# Shaping a minibinder for a cysteine-rich CPCC domain

The target is a cysteine-rich CPCC domain-containing protein from Campylobacterales, and the sequence used here may represent just one domain of it.

Target sequence: MSLALCFNCGNVKFGALCECDKCGIASTGDMDLDILFSDWHFSEDVLSKFGNVIVQIQQNTNDKNLAFWTFLKFISNEYPKILSIDVDERLVNEVEQILAELQIERFEIA

The site is made mostly of loops, with Phe14 on a strand and Met31, Asp32 and Ile35 in helices. It mixes hydrophobic residues, including Leu17 and Trp40, with acidic ones such as Glu19 and Asp39. The binder is a 79-residue helical miniprotein that meets this surface with its first and third helices.

Starting binder: SPEVRRTELELVTLARNVKRARPGEYPSLLSQLKSLRRTVTALLRRAKREGDKDDIRYLQAQLKVINQQIAIVEDKINN

A model of the two together, with the target as the first chain:
């Protein structure tokens, strides 16, 4: 069995390349991200905590693309060794505004 | 299954290479994708015979992605 983060709804889904059990979305379009946020690299508990971050962001916006980039920016800010990214210039101000409003707590990755 | 996890990594590597490929690289990538498809198809046949529902689901997802990558590469070759 393989476990992975669903970037569309925050569920911990079966299989990094599989359709999500809850929302049906299979991929970000970037398989490296799909594999990175999976049980290749993180425990189920950590994947679940990442999923909670996605859900928190989605409470602030119903724009799925904006929520996705906001999540990636949060990871890049708080865990730069996992991921370092530049947000699309069209989105960067909104992404930073959402993160400033939410003040999402960093958690330890054990 | 270790075999199914190895084919997943090979697929991700090939997909990355397709994304970054130069025109001269597409025939080799197509050959590698078709080889991987044969391997995954064989693993899927075995998973069905053994009734391993998780491996079946996992391998079907790999096949879908492989066929998508083959379509991309074939379009690039014929374009």
């Amino acid at each position: 069995m393989s476990l992975a983060l669903c970037f569309n709804c925050g569920n911990v889904k079966f299989g990094a390349l599989c359709e999500c059990d809850k929302c049906g979305i299979a991929s970000t379009g970037d398989m490296d991200l799909d594999i990175l946020f999976s049980d290749w690299h993180f425990s189920e508990d950590v994947l679940s905590k990442f999923g909670n971050v996605i859900v928190q962001i989605q409470q602030n916006t119903n724009d799925k693309n904006l929520a996705f980039w906001t999540f990636l920016k949060f990871i890049s800010n708080e865990y730069p060794k996992i991921l370092s990214i530049d947000v699309d210039e069209r989105l960067v101000n909104e992404v930073e505004q959402i993160l400033a409003e939410l003040q999402i707590e960093r958690f330890e990755i054990a | 299954s270790p075999e199914v996890r190895r084919t997943e990594l090979e697929l991700v590597t090939l997909a990355r290479n397709v994304k970054r490929a130069r025109p001269g690289e597409y025939p080799s990538l197509l050959s590698q994708l078709k080889s991987l498809r044969r391997t995954v198809t064989a693993l899927l046949r075995r998973a069905k015979r053994e009734g391993d529902k998780d491996d079946i689901r996992y391998l079907q997802a790999q096949l879908k992605v492989i066929n998508q990558q083959i379509a991309i590469v074939e379009d690039k070759i014929n374009n």

Every structure and binding effect described here is inferred by computation, and none has been observed in an experiment. Each candidate is built on the best design so far, called the baseline, and compared with it.

## Contacts around the target's Trp40 and Phe14

Q: What happens when E8D shortens an acidic side chain on helix 1?

A: The calculation disfavors it. The binder's Glu8 rests against the target's Ile35 and hydrogen-bonds to Trp40. Asp8 does neither and touches Phe14 in a shifted pose, where the binder's Arg5 also stops packing against Trp40. Aspartate keeps the charge but probably lacks the reach.

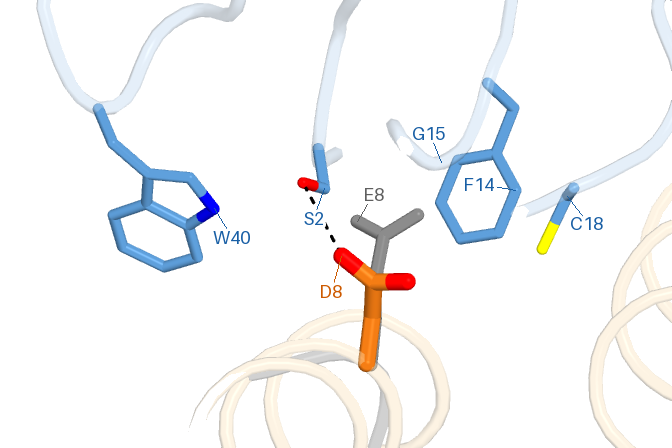
E8D near the target's Phe14 and Trp40, with the old binder laid onto the new pose; the old side chain is gray, the new one orange and the target's residues blue. The close-ups each come from a single predicted structure, whose polar contacts are dashed; the description keeps to bonds found in a majority of the models.

Q: How does Y58E, on helix 3, fare?

A: Predicted affinity rises, and this candidate becomes the baseline. Tyr58 hydrogen-bonds to the target's Ser2 and lies against Ser2, Phe14 and Gly15, whereas Glu58 keeps only the Phe14 contact. The binder's Ala61 picks up the target's Leu17, but salt bridges to its Glu19 and Asp21 disappear. These contacts do not readily explain the gain.

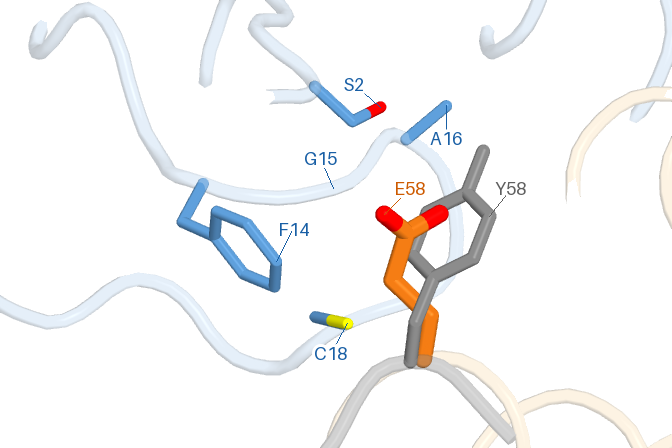
Y58E beside the target's Ser2, Phe14 and Gly15.

## The surface near the target's Met31

Q: What does A15R do on helix 1?

A: Predicted affinity falls sharply. Like alanine, Arg15 touches the target's Met31, and it adds a hydrogen bond to the backbone of Gly29. The cost of fitting a long, charged side chain beside methionine may outweigh that bond.

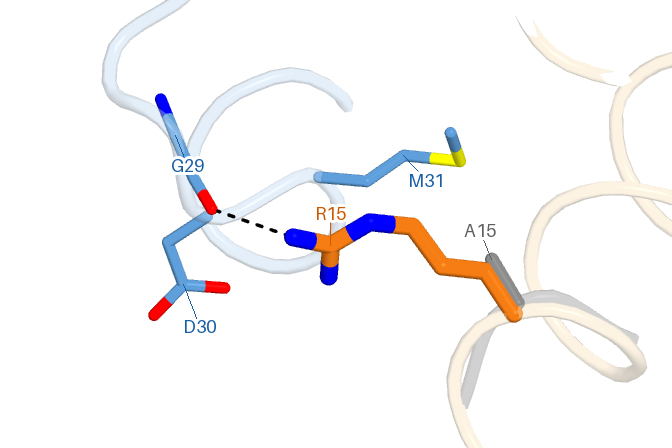
A15R with the target's Gly29, Asp30 and Met31.

Q: And A15G+D75N?

A: The pair is superior by the score and is carried forward. The binder's Gly15 only grazes the target's Met31, and position 75 on helix 3 has no lasting target contact before or after. The binder's Lys64 regains its salt bridge to the target's Glu19. Extra room at position 15 could help, but the two changes cannot be credited separately.

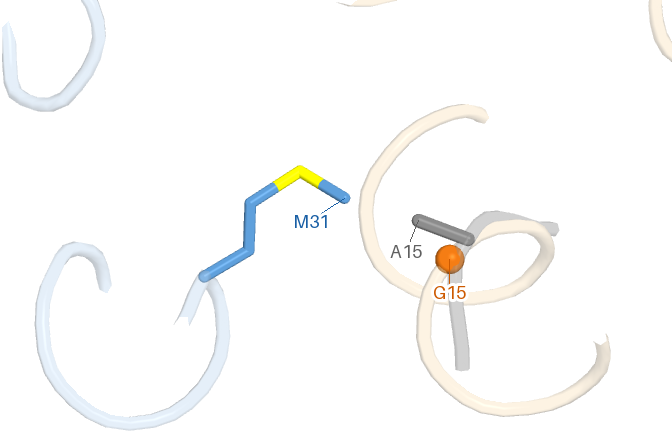
A15G next to the target's Met31.

## Helix 1 and its neighbors across the interface

Q: What does E8D do on this baseline?

A: It is predicted to be strongly deleterious. Asp8 just brushes the target's Leu17 and Ile35, and the hydrogen bond to Trp40 is gone. Its loss in both backgrounds suggests that glutamate's extra methylene matters.

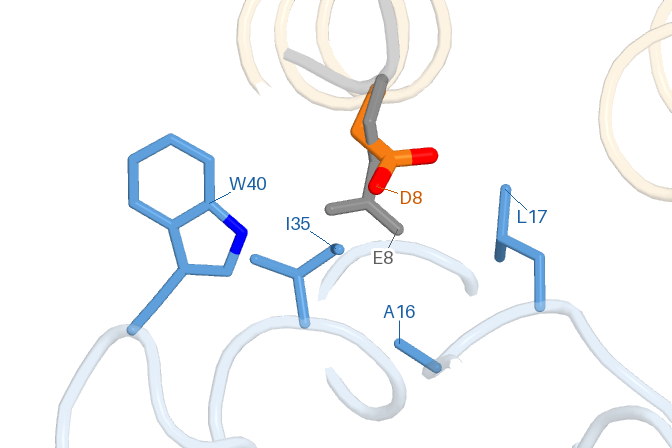
E8D among the target's Leu17, Ile35 and Trp40.

Q: What comes of L9K+E58K, a lysine on each contacting helix?

A: Predicted affinity decreases steeply. Leu9 lies against the target's Trp40, while Lys9 finds no stable partner. At position 58, lysine keeps the Phe14 contact and the Ser2 hydrogen bond that glutamate makes in this baseline. Losing hydrophobic cover on Trp40 is a plausible cause, though the charge reversal may also contribute.

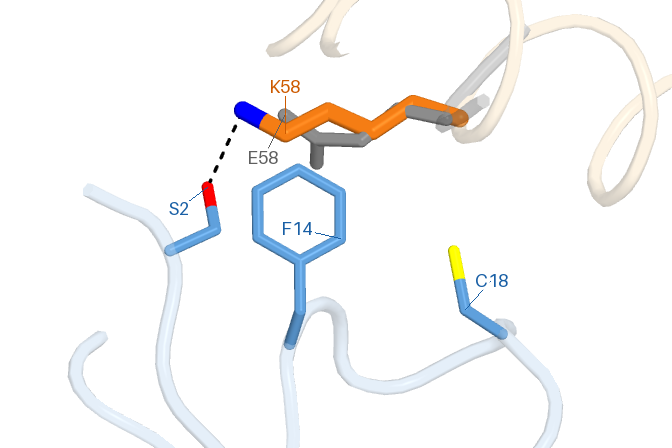
E58K near the target's Ser2, Phe14 and Cys18.

Q: How does R5K+K19Q compare?

A: It is inferior by the score. Lys5 preserves arginine's salt bridge to the target's Asp39 and its packing on Trp40. Further along helix 1, the binder's Lys19 pairs with the target's Asp30 and Asp32, but neutral Gln19 merely skims Gly29. The lost charge pairing looks the likelier cause, although neither change is tested alone.

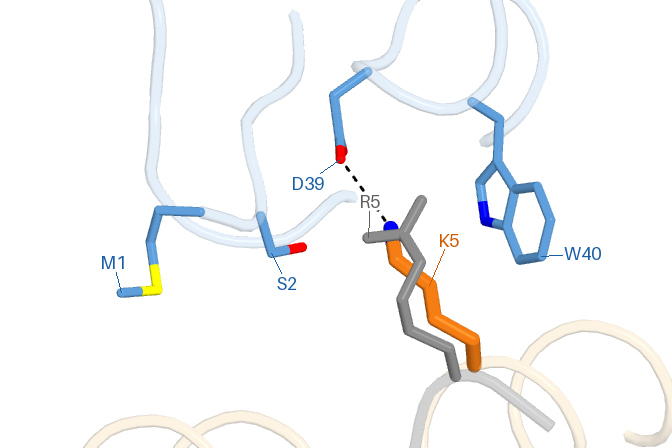
R5K with the target's Asp39 and Trp40.

Q: What about an amide at position 8, with E8N?

A: The calculation strongly disfavors it. No reliable pose emerges, so its contacts cannot be interpreted. Asparagine is as short as aspartate and also uncharged, so it may likewise be unable to replace glutamate at the target's Ile35 and Trp40.

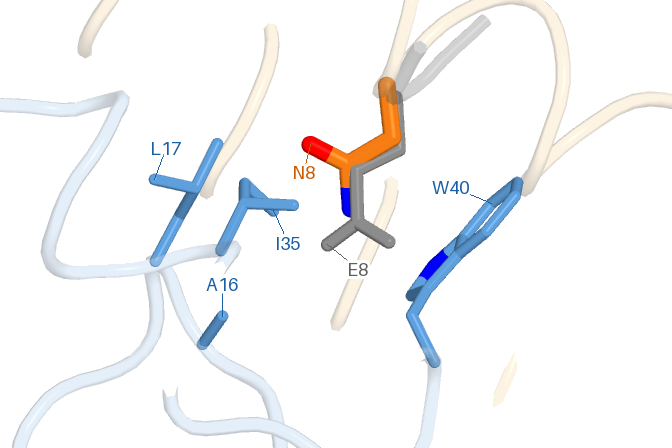
E8N near the target's Leu17, Ile35 and Trp40.

Q: What follows when R5Y puts a ring at position 5?

A: Predicted affinity falls a long way. Tyr5 still packs against the target's Trp40 and also reaches Met1, but it cannot form the salt bridge to Asp39. This suggests that positive charge is worth more here than added aromatic surface.

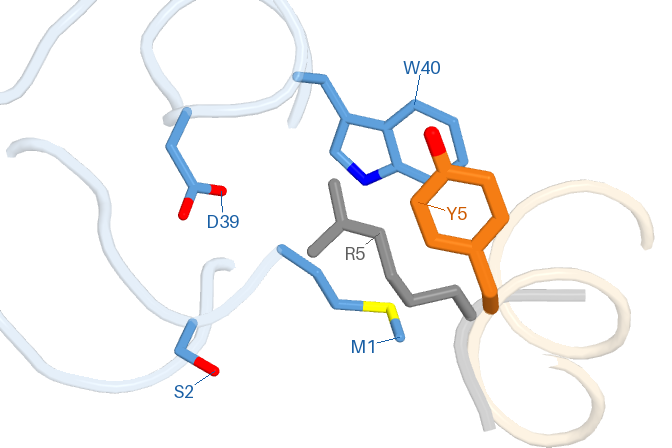
R5Y with the target's Met1, Asp39 and Trp40.

Q: How does L11W turn out?

A: This candidate is far inferior by the score. The binder's Leu11 has only glancing contact with the target's Leu17 and Met31, and with tryptophan the complex cannot be placed with confidence. The indole ring may be too large for the gap.

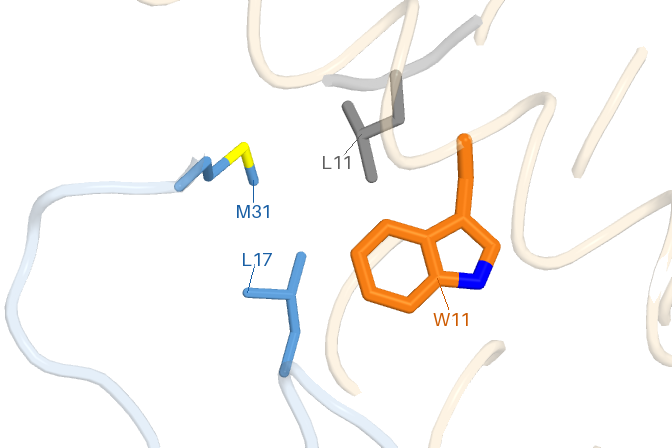
L11W beside the target's Leu17 and Met31.

## Helix 3 and helix 2

Q: What is the effect of V65I on helix 3?

A: The change is predicted to be beneficial, and it joins the baseline. Val65 touches the target's Met31, while Ile65 spans both Met31 and Leu17. The binder's Glu8 also gains contact with Leu17 as Ala61 loses it. One added methylene seems to fill this hydrophobic patch better while keeping valine's branched shape.

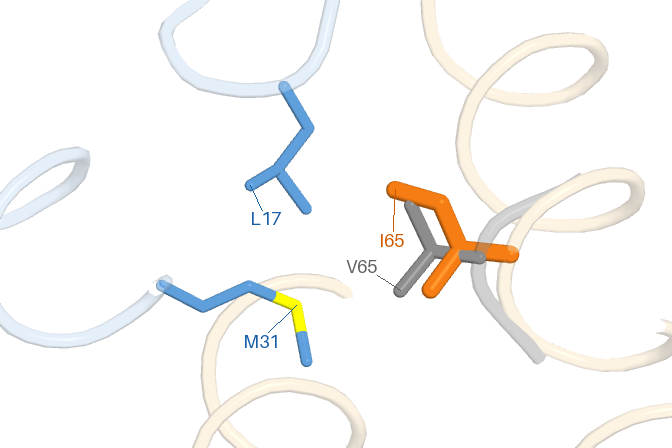
V65I against the target's Leu17 and Met31.

Q: Does A42S on helix 2 make a difference?

A: It is predicted to be neutral, so the baseline keeps alanine. Neither side chain has a persistent contact with the target, which is consistent with a small change away from the interface.

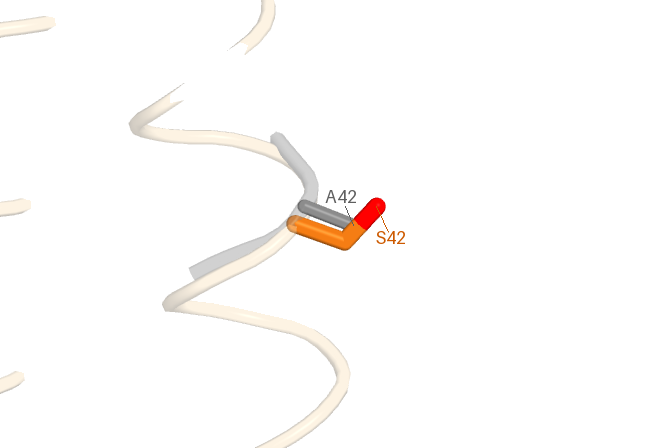
A42S, with no target residue close enough to be drawn.

Q: What if E58Y restores the original tyrosine?

A: Predicted affinity decreases. Both residues hydrogen-bond to the target's Ser2 and touch Phe14, and tyrosine adds packing against Ser2. The contacts again leave the preference unexplained, but glutamate now comes out ahead of tyrosine in two backgrounds.

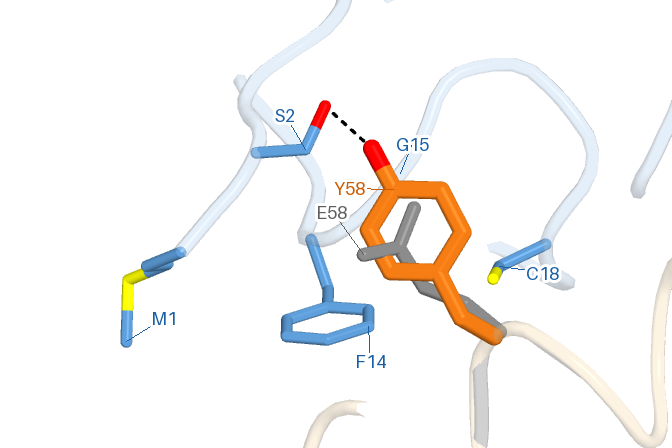
E58Y near the target's Ser2, Phe14 and Gly15.

## The target's aromatic and acidic residues

Q: How does L9F+D54F, a phenylalanine on each contacting helix, perform?

A: It is heavily disfavored by the calculation. Phe9 takes over leucine's contact with the target's Trp40, and Phe54 takes over aspartate's with Phe14. New polar contacts appear elsewhere, including a salt bridge from the binder's Lys19 to the target's Asp32, so the contacts offer no clear cause. Either ring could be an awkward fit.

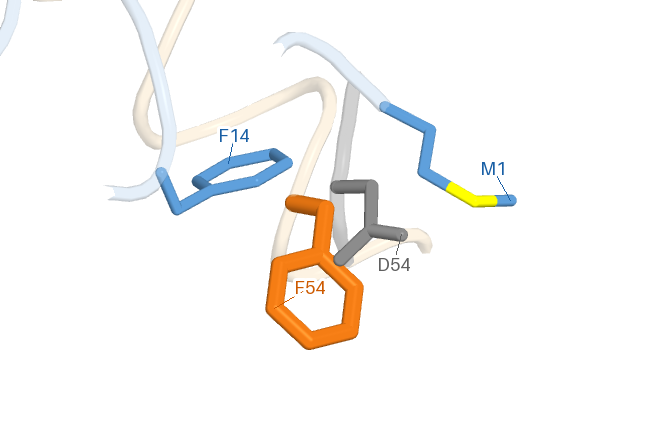
D54F with the target's Met1 and Phe14.

Q: What does R5L+V12H do to helix 1?

A: Predicted affinity falls drastically, and no trustworthy pose is found. Leucine cannot reproduce Arg5's salt bridge to the target's Asp39. Histidine is bulkier and more polar than Val12, which nestles among the target's Met31, Asp32 and Ile35. Either change, or both, could be responsible.

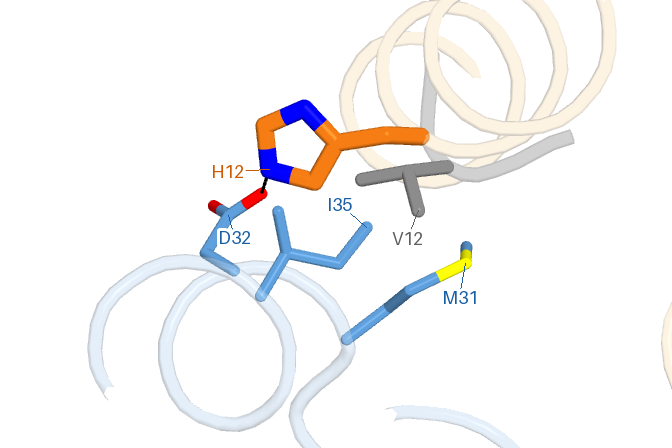
V12H by the target's Met31, Asp32 and Ile35.

Q: How is R16I, also on helix 1, judged?

A: It is predicted to be deleterious. Arg16 forms a salt bridge with the target's Asp32, whereas Ile16 only leans on it, and the binder's Val12 loses its own Asp32 contact. A hydrocarbon side chain is probably a poor partner for this carboxylate.

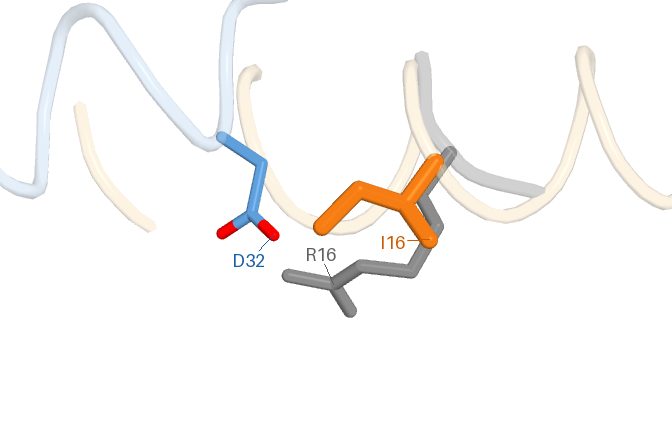
R16I facing the target's Asp32.

Q: What happens with R57K on helix 3?

A: Predicted affinity is essentially unchanged, and arginine stays. Both side chains lie against the target's Phe14, and lysine also touches Cys18. Either long, basic residue appears to serve.

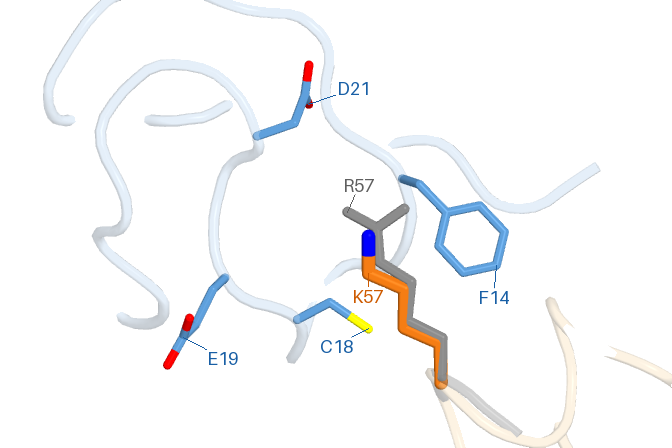
R57K with the target's Phe14, Cys18, Glu19 and Asp21.

## The whole interface

The best design carries A15G+Y58E+V65I+D75N. It is far superior to the starting binder by the score, and its interface is predicted with confidence.

Final binder: SPEVRRTELELVTLGRNVKRARPGEYPSLLSQLKSLRRTVTALLRRAKREGDKDDIRELQAQLKIINQQIAIVENKINN

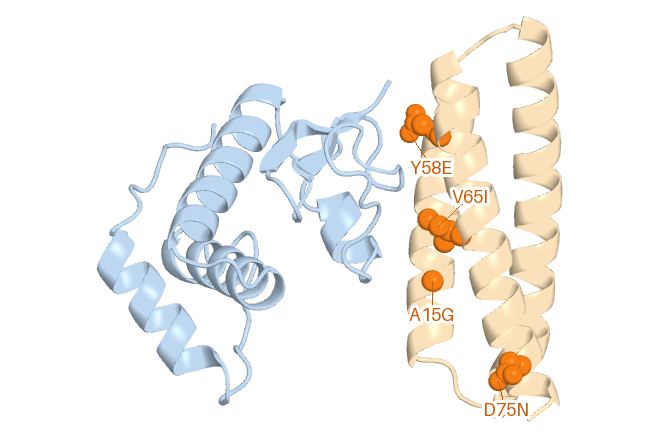
The final complex, with the target pale blue, the binder pale orange and the side chains that differ from the start as orange spheres.

On helix 1, the predictions favor positive charge facing the target's acids: Arg5 at Asp39 and Arg16 at Asp32. Lys19 is probably worth keeping too, though in the final model it hydrogen-bonds to the target's Gly29 backbone. Position 8 calls for glutamate, long enough to cover the target's Leu17 and Ile35 and bond to Trp40. Leu9 on the target's Trp40 and Val12 on Met31 and Ile35 supply aliphatic packing, although their replacements are tested only in pairs. Position 15 appears best kept small.

On helix 3, the predictions favor isoleucine at 65 over the target's Leu17 and Met31, and glutamate at 58 beside Ser2 and Phe14. Position 57 accepts arginine or lysine. Asp54 on the target's Phe14, Ala61 on Cys18 and Lys64 paired with Glu19 complete the interface.

The calculations argue against shortening Glu8, removing the charge at 5 or 16, and adding bulk at 11 or 15. No candidate that introduces an aromatic ring is favored, even beside the target's own rings.